The target is a type II toxin-antitoxin system RelE/ParE family toxin from Betaproteobacteria.

Target sequence: MLHVFIQPEAAQGLEAAVDYYAQAASPALAERFLIEFETTCANLAERPGIGSLRFAHLLEGAELRTWSLTRFPFRLFYFVEGDTLNILGVEHERRNIAPVPFRSSKKPD

Starting binder: NPLSKKERQALARRHKAQRKVVRKRLRKRYRRRVAEQGEEESEEEDEILDSLLNAILAFSNSRLPNTDFSAMSNAEVLETFKEVLKNAN

Here is the predicted structure of the unmutated complex.
């Protein structure tokens, strides 16, 4: 099982998302977002190969993987280095992609 | 001696400026390659590319703080991305 490390830029993206949900909706929704983020990181740390290499060609061989949260419109970018799962980015997705319906009380942007 | 607060702030500003230059160049390279292949630009991929570049350049700055990526060719930058992701522990 890999150890999760959230790189500074990803931490900024995560903090921005938590602040957005807390202010635009409720502290309870922000907590649910953080719980799903943490659960997702734990799952990826257990099975890091399940993330998509769909966008790796954009960096012409740099193997960053992506994973989209299920209930929130956010995408994680990550790579494995030694025993560490490195989260490089936590970015909002502009499209409504959740398989399970989900509502935000505010605009996604 | 470790860097002073003023020196760290100056370095961070320099890194940010360099990242803006490199992101713009690499996004232009992407658009050119898509056009040469006869493909339409994807707005989703362009947004994702910008996010990827921001993240990996910031990571690369932390690993290689004295490297001016804006002074490197696009090919050298892309190769360096692969190297920084391979540096285990």
């Amino acid at each position: 099982m890999l150890h999760v490390f959230i790189q500074p830029e990803a931490a900024q993206g995560l903090e921005a998302a938590v602040d957005y949900y807390a202010q635009a909706a409720s502290p309870a929704l922000a907590e649910r977002f953080l719980i799903e983020f943490e659960t997702t990181c734990a799952n990826l740390a257990e099975r890091p190969g399940i993330g998509s290499l769909r966008f790796a060609h954009l960096l012409e061989g740099a193997e960053l993987r992506t994973w989209s949260l299920t209930r929130f419109p956010f995408r994680l970018f990550y790579f494995v280095e030694g025993d560490t799962l490195n989260i490089l980015g936590v970015e909002h997705e502009r499209r409504n992609i959740a398989p399970v319906p989900f509502r935000s009380s505010k605009k996604p942007d | 001696n470790p860097l002073s607060k003023k020196e760290r702030q100056a370095l961070a500003r320099r890194h940010k400026a360099q990242r803006k230059v490199v992101r713009k160049r690499l996004r232009k390279r992407y658009r050119r390659r898509v056009a040469e292949q006869g493909e339409e630009e994807s707005e989703e991929e362009d947004e994702i590319l910008d996010s990827l570049l921001n993240a990996i350049l910031a990571f690369s700055n932390s690993r290689l703080p004295n490297t001016d990526f804006s002074a490197m060719s696009n090919a050298e930058v892309l190769e360096t991305f692969k190297e920084v992701l391979k540096n285990a522990n």

All structures and changes in binding described here come from computation, not experiment.

The first variant is I48T+A58V, in the binder's helix 2, where I48 lies against target F55, L58 and R75, and A58 against target E9. It is predicted to bind better and becomes the incumbent, the design on which further edits are made. T48 keeps target F55 and hydrogen-bonds to R54 and R75, while V58 stays on E9. A hydroxyl plausibly suits these arginines, but either edit could be responsible.

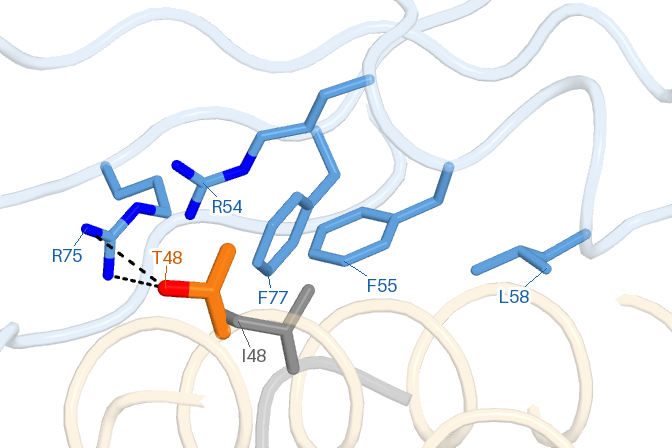
I48T, with the old side chain gray, the new one orange, and target R54, F55, L58 and R75 blue. In every panel, a dashed line is a polar contact in that particular model; the discussion ignores those that don't recur across predictions.

L85N+N89D changes a helix 3 leucine touching target F79 and the terminal asparagine, which hydrogen-bonds to target E81. Predicted binding is greatly reduced. N85 still meets F79, but D89 has no lasting partner and the binder shifts. An amide probably covers the ring poorly, and aspartate may repel E81.

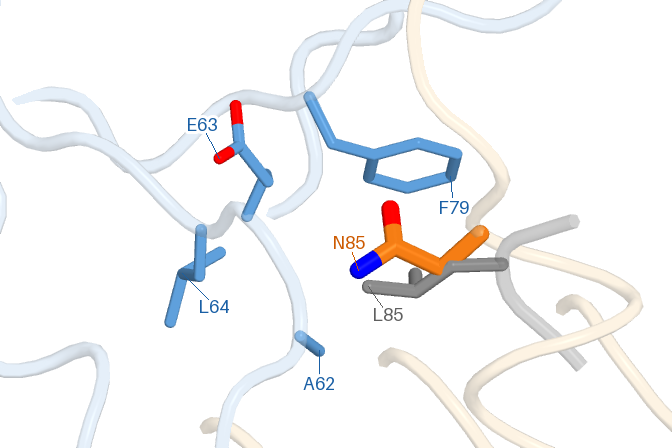
L85N beside target A62, L64 and F79.

R33A+T48I+N74D removes a helix 1 arginine touching target L58, reverts the threonine bonded to target R54 and R75, and alters a noncontacting helix 3 residue. Predicted binding is essentially unchanged, so the incumbent stays. I48 meets target F55, R75 and F77, while binder E44 loses two salt bridges. Position 48 seems to accept either side chain.

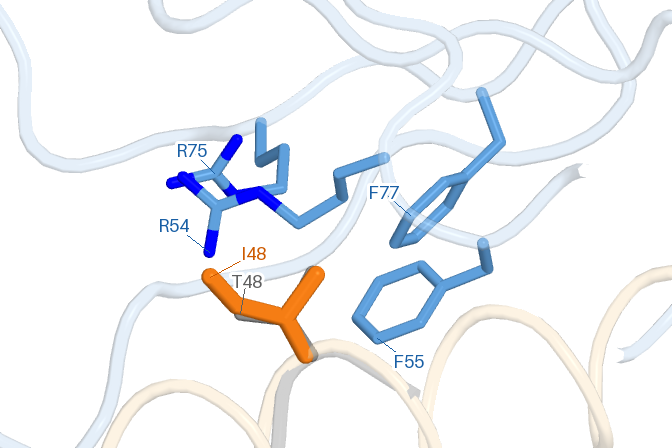
T48I among target R54, F55, R75 and F77.

In Y30L+S51D, the helix 1 tyrosine starts against target F55 and L58, and the helix 2 serine against target F77. The variant is predicted to bind far more weakly and cannot be placed reliably. Losing an aromatic contact or burying a carboxylate beside F77 could each be costly.

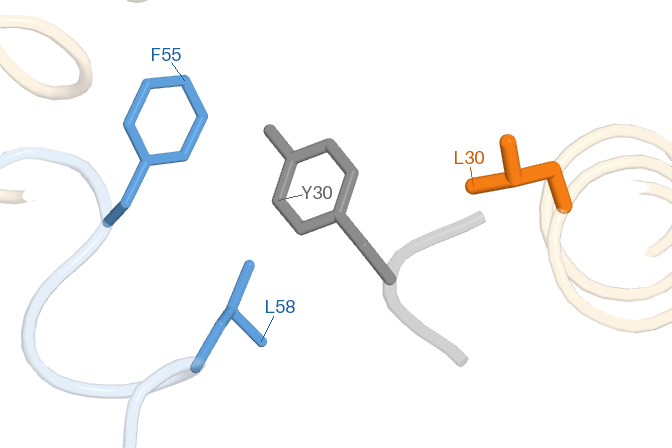
Y30L laid onto the earlier design's pose, with target F55 and L58.

R29S+E47F replaces two salt-bridging residues: helix 1 R29 pairs with target E60, and helix 2 E47 with target R94. Expected affinity stays about level, and neither edit is kept. S29 loses contact, while F47 lies along target E93, R94 and R95. Either the bridges matter little or the ring compensates.

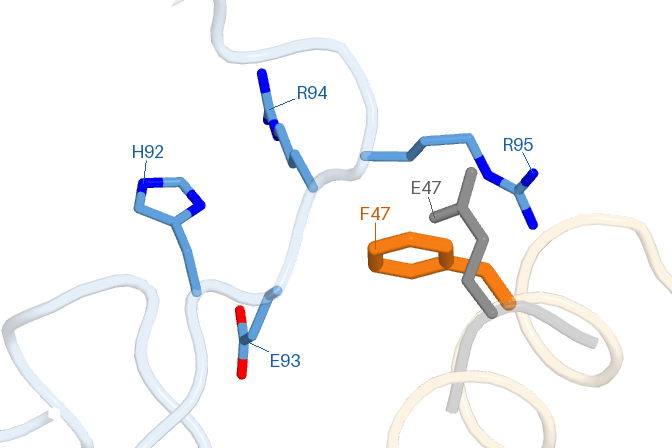
E47F alongside target E93, R94 and R95.

E47R+A55V reverses the charge facing target R94 and enlarges a helix 2 alanine touching target L88. Predicted binding is improved, and both edits carry forward. R47 hydrogen-bonds to the backbone of target R94, despite the nearby positive R95. V55 reaches target F77, L88, G89 and E91, so fuller coverage of the sheet is a likely contributor, though it is not isolated.

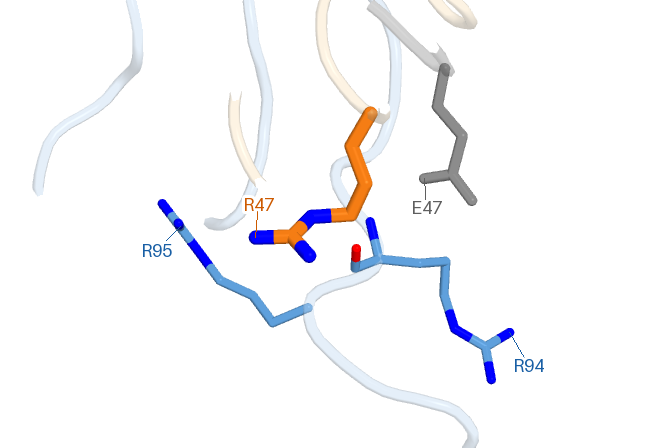
E47R near target R94 and R95.

Next comes E45D+R63N+A88H. In helix 2, E45 touches target F55 and R63 bonds to target Q7 and E9; in the tail, A88 grazes target Q7 and F79. This variant is predicted to bind far worse. D45 gains a salt bridge to target R54 and H88 a hydrogen bond to Q7, but N63 holds neither former partner. The new bonds may not repay the loss of arginine's reach and charge.

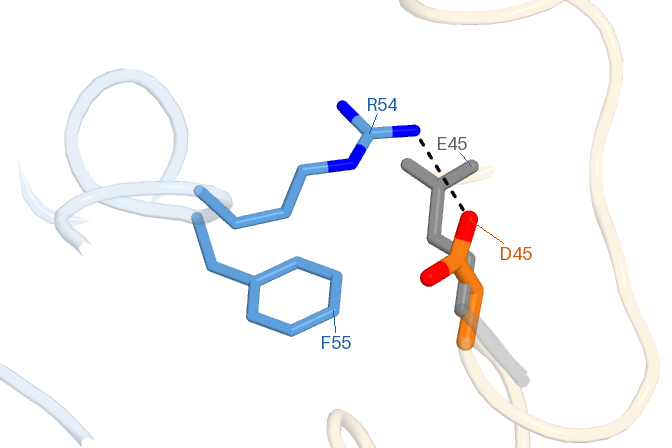
E45D beside target R54 and F55.

E41L+A75E alters a loop residue and a helix 3 residue, neither in steady contact with the target. The pair is expected to reduce affinity. L41 only brushes target R54 and F55, and E75 stays free. Binder R29 loses its bridge to target E60 amid other rearrangements, but the contacts offer no clear cause.

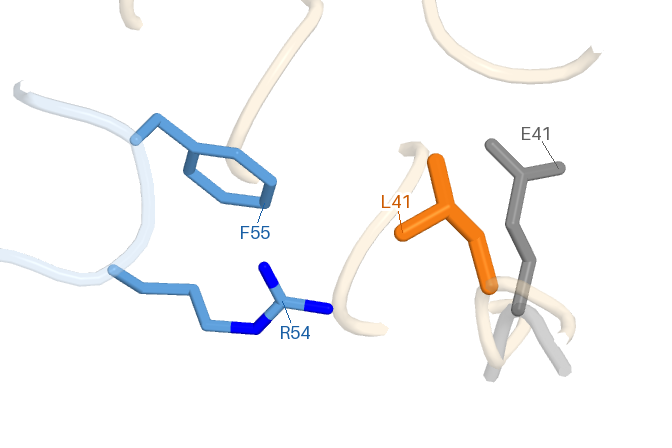
E41L with target R54 and F55.

L53I+I56L+F59H lies along helix 2, where L53 grazes target L58, I56 grazes target L59 and L64, and F59 rests on target E9 and L88. The variant is predicted to bind more tightly and takes over as incumbent. I53 changes little, L56 settles against target L59, L64 and L88, and H59 hydrogen-bonds to E9 while retaining L88. Leucine may fit the hydrophobic patch better, and histidine its polar rim.

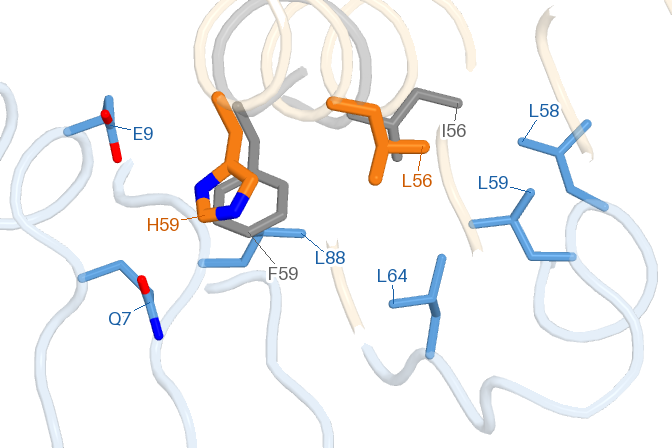
F59H and I56L with target Q7, E9, L59, L64 and L88.

R33Y+N66D changes helix 1 and loop residues that currently lack stable target partners. Predicted binding is reduced. Y33 now leans on target H57, D66 remains free, and binder R47 sits close to the like charge of target R94. That repulsion might contribute, but its link to either edit is unclear.

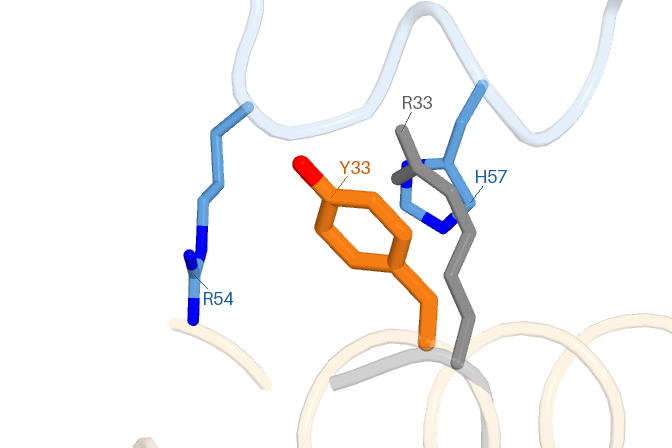
R33Y near target R54 and H57, with the old binder laid onto the new pose.

K5R+R33Y+E41L+V84L combines two earlier edits with conservative ones in helices 1 and 3; none of the old residues holds the target steadily. The combination is expected to enhance affinity and becomes the incumbent. Y33 both touches and hydrogen-bonds to target H57, L41 skims target R54 and F55, and R5 and L84 stay free. Binder Y30 and E39 also gain bonds to R54. Since R33Y and E41L each appeared in a losing variant, their value seems to depend on the accompanying edits.

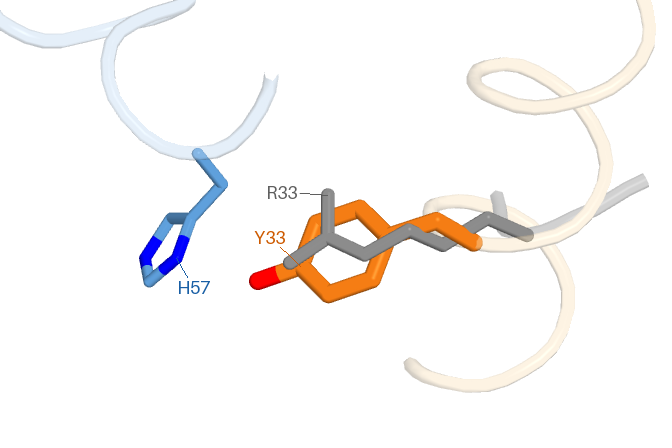
R33Y beside target H57.

R63A+F81Y removes the arginine bonded to target Q7 and E9 and adds a hydroxyl to a helix 3 ring touching target L59. Predicted binding falls steeply. Y81 keeps its contact, but A63 has none, and binder L56 leaves target L64 and L88. A second large loss on replacing R63 suggests that it anchors this end of helix 2.

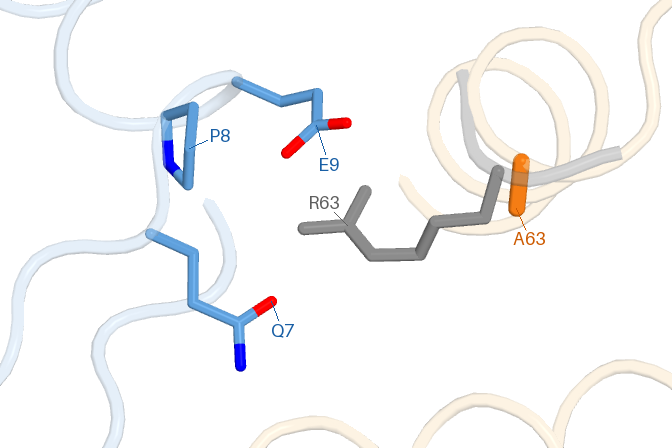
R63A opposite target Q7, P8 and E9.

L52A+F81I+K82R+L85F edits helix 2 L52, nestled among target F55, L58, L64 and F77, together with helix 3, where F81 and K82 touch target L59 and L85 touches target F79 and L88. It is predicted to bind much more weakly. A52 retains only F77, while I81 keeps L59, F85 adds it, and R82 moves to target E60. A cavity left by L52 is a plausible cause.

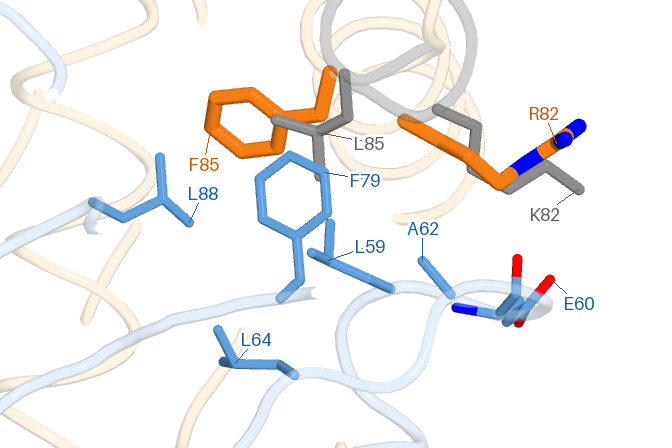
L85F and K82R with target L59, E60, F79 and L88.

R47Y+S51F puts rings in place of the arginine bonded to the target's R94 backbone and the serine against target F77. Expected affinity drops sharply. Y47 touches target E91 and R94, and F51 spreads over target F77 and G89 to E91, but the binder shifts and its Y30 and Y33 lose contacts. Position 51 probably lacks room for a ring.

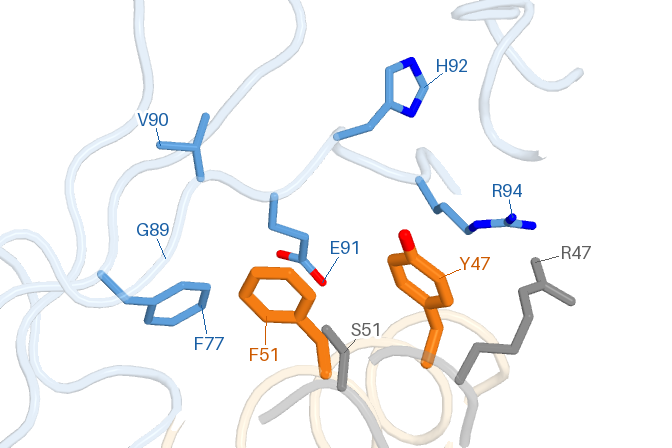
R47Y and S51F near target F77, E91 and R94, with the old binder laid onto the new pose.

In Y30I+E45R+V55T, the tyrosine initially engages target R54, F55, H57 and L58, the glutamate pairs with R54, and the valine covers the sheet around target L88. Predicted binding is far worse, with no dependable arrangement of the complex. Losing the ring, facing R54 with a positive charge and burying a hydroxyl could all contribute.

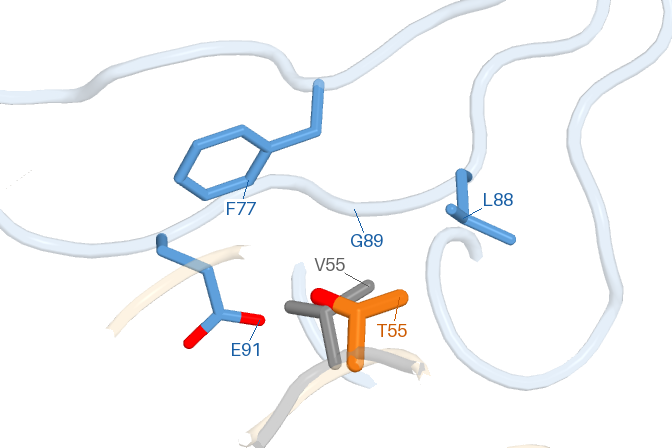
V55T laid onto the earlier design's pose, with target F77, L88, G89 and E91.

L56I+A88G changes the leucine against target L64 and L88 and the alanine whose backbone bonds to target Q7. A large reduction in affinity is predicted. I56 touches only target L59, G88 disengages, and the binder moves. Branching nearer the backbone may spoil the fit at 56, while glycine may loosen the tail.

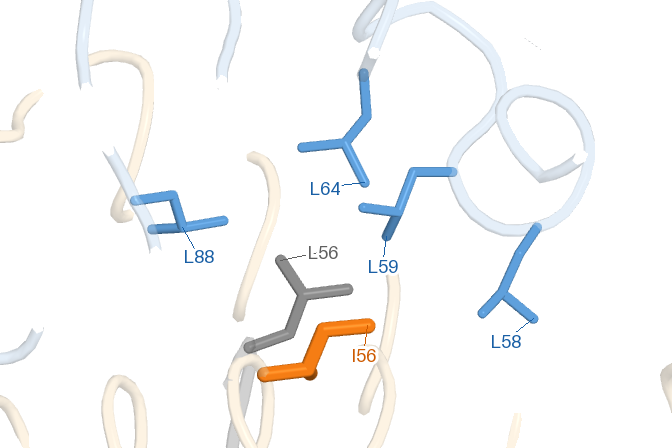
L56I among target L58, L59, L64 and L88.

Y33E+R47T+L56I+L78Q replaces residues that respectively meet target H57, the R94 backbone, L64 and L88, and, from helix 3, L58 and L59. This variant is predicted to bind much worse. E33 still bonds to H57, but T47 loses contact, I56 trades L88 for L59, and Q78 exchanges nonpolar contacts for a bond to the L58 backbone. Poorer coverage of the target's leucines is a reasonable explanation.

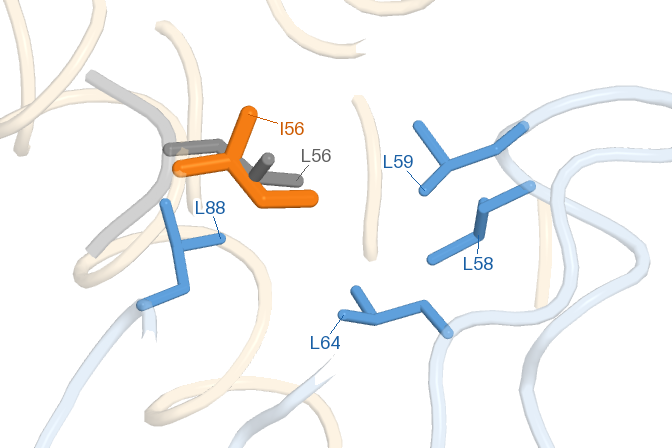
L56I with target L59, L64 and L88.

L52F+L85F+N89R enlarges the leucine among target F55, L58, L64 and F77 and the one on target F79 and L88, and replaces the asparagine touching target T84. Predicted binding is greatly reduced. F52 keeps its partners, F85 leaves L88 and adds target L59, A62 and L64, and R89 merely brushes target Q7 and E81. Binder Y30, E45 and T48 lose contacts, suggesting that the rings crowd the interface.

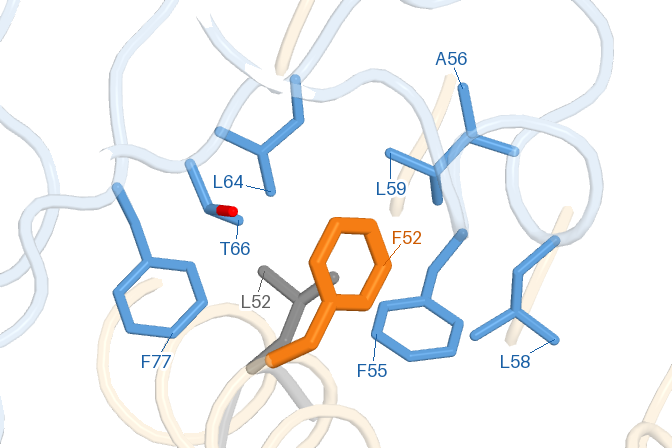
L52F surrounded by target F55, L58, L64 and F77.

The best design is therefore the incumbent formed by K5R+R33Y+E41L+V84L, which also carries I48T+A58V, E47R+A55V and L53I+I56L+F59H. It is predicted to bind far better than the start, with a confidently modelled interface.

Final binder: NPLSRKERQALARRHKAQRKVVRKRLRKRYRRYVAEQGEELSEEEDRTLDSLINVLLVHSNSRLPNTDFSAMSNAEVLETFKELLKNAN

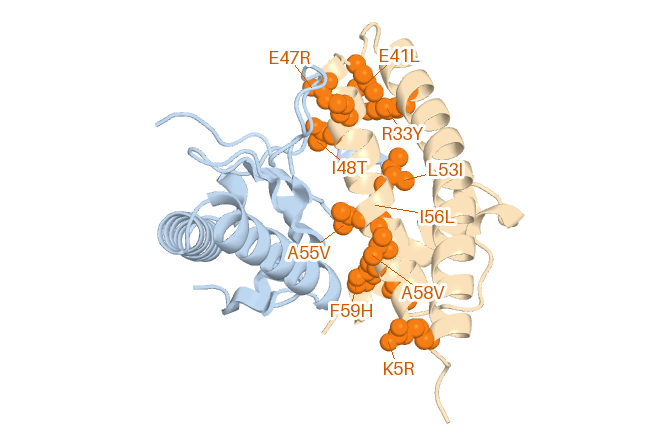
The final complex, with the target pale blue, the binder pale orange, and side chains that differ from the start as orange spheres.

The predictions favor closely fitted coverage of the target's hydrophobic face: F55, L58, L59, L64, F77, F79 and L88. The binder supplies this with leucines at 52 and 56, valine at 55, a small serine at 51 and threonine or isoleucine at 48, supported by L78, F81 and L85 in helix 3. At the rim, they favor binder R63 and H59 near target Q7 and E9, tyrosines at 30 and 33 near target H57, and acidic residues at 39, 44 and 45 facing target R54 and R75.

Because edits always came in groups, these individual preferences are inferred. The predictions argue against replacing binder Y30 or R63, placing charge or bulk at 51, shrinking or enlarging L52, returning to isoleucine at 56, introducing polar residues at 78 or 85, and putting a ring at 85.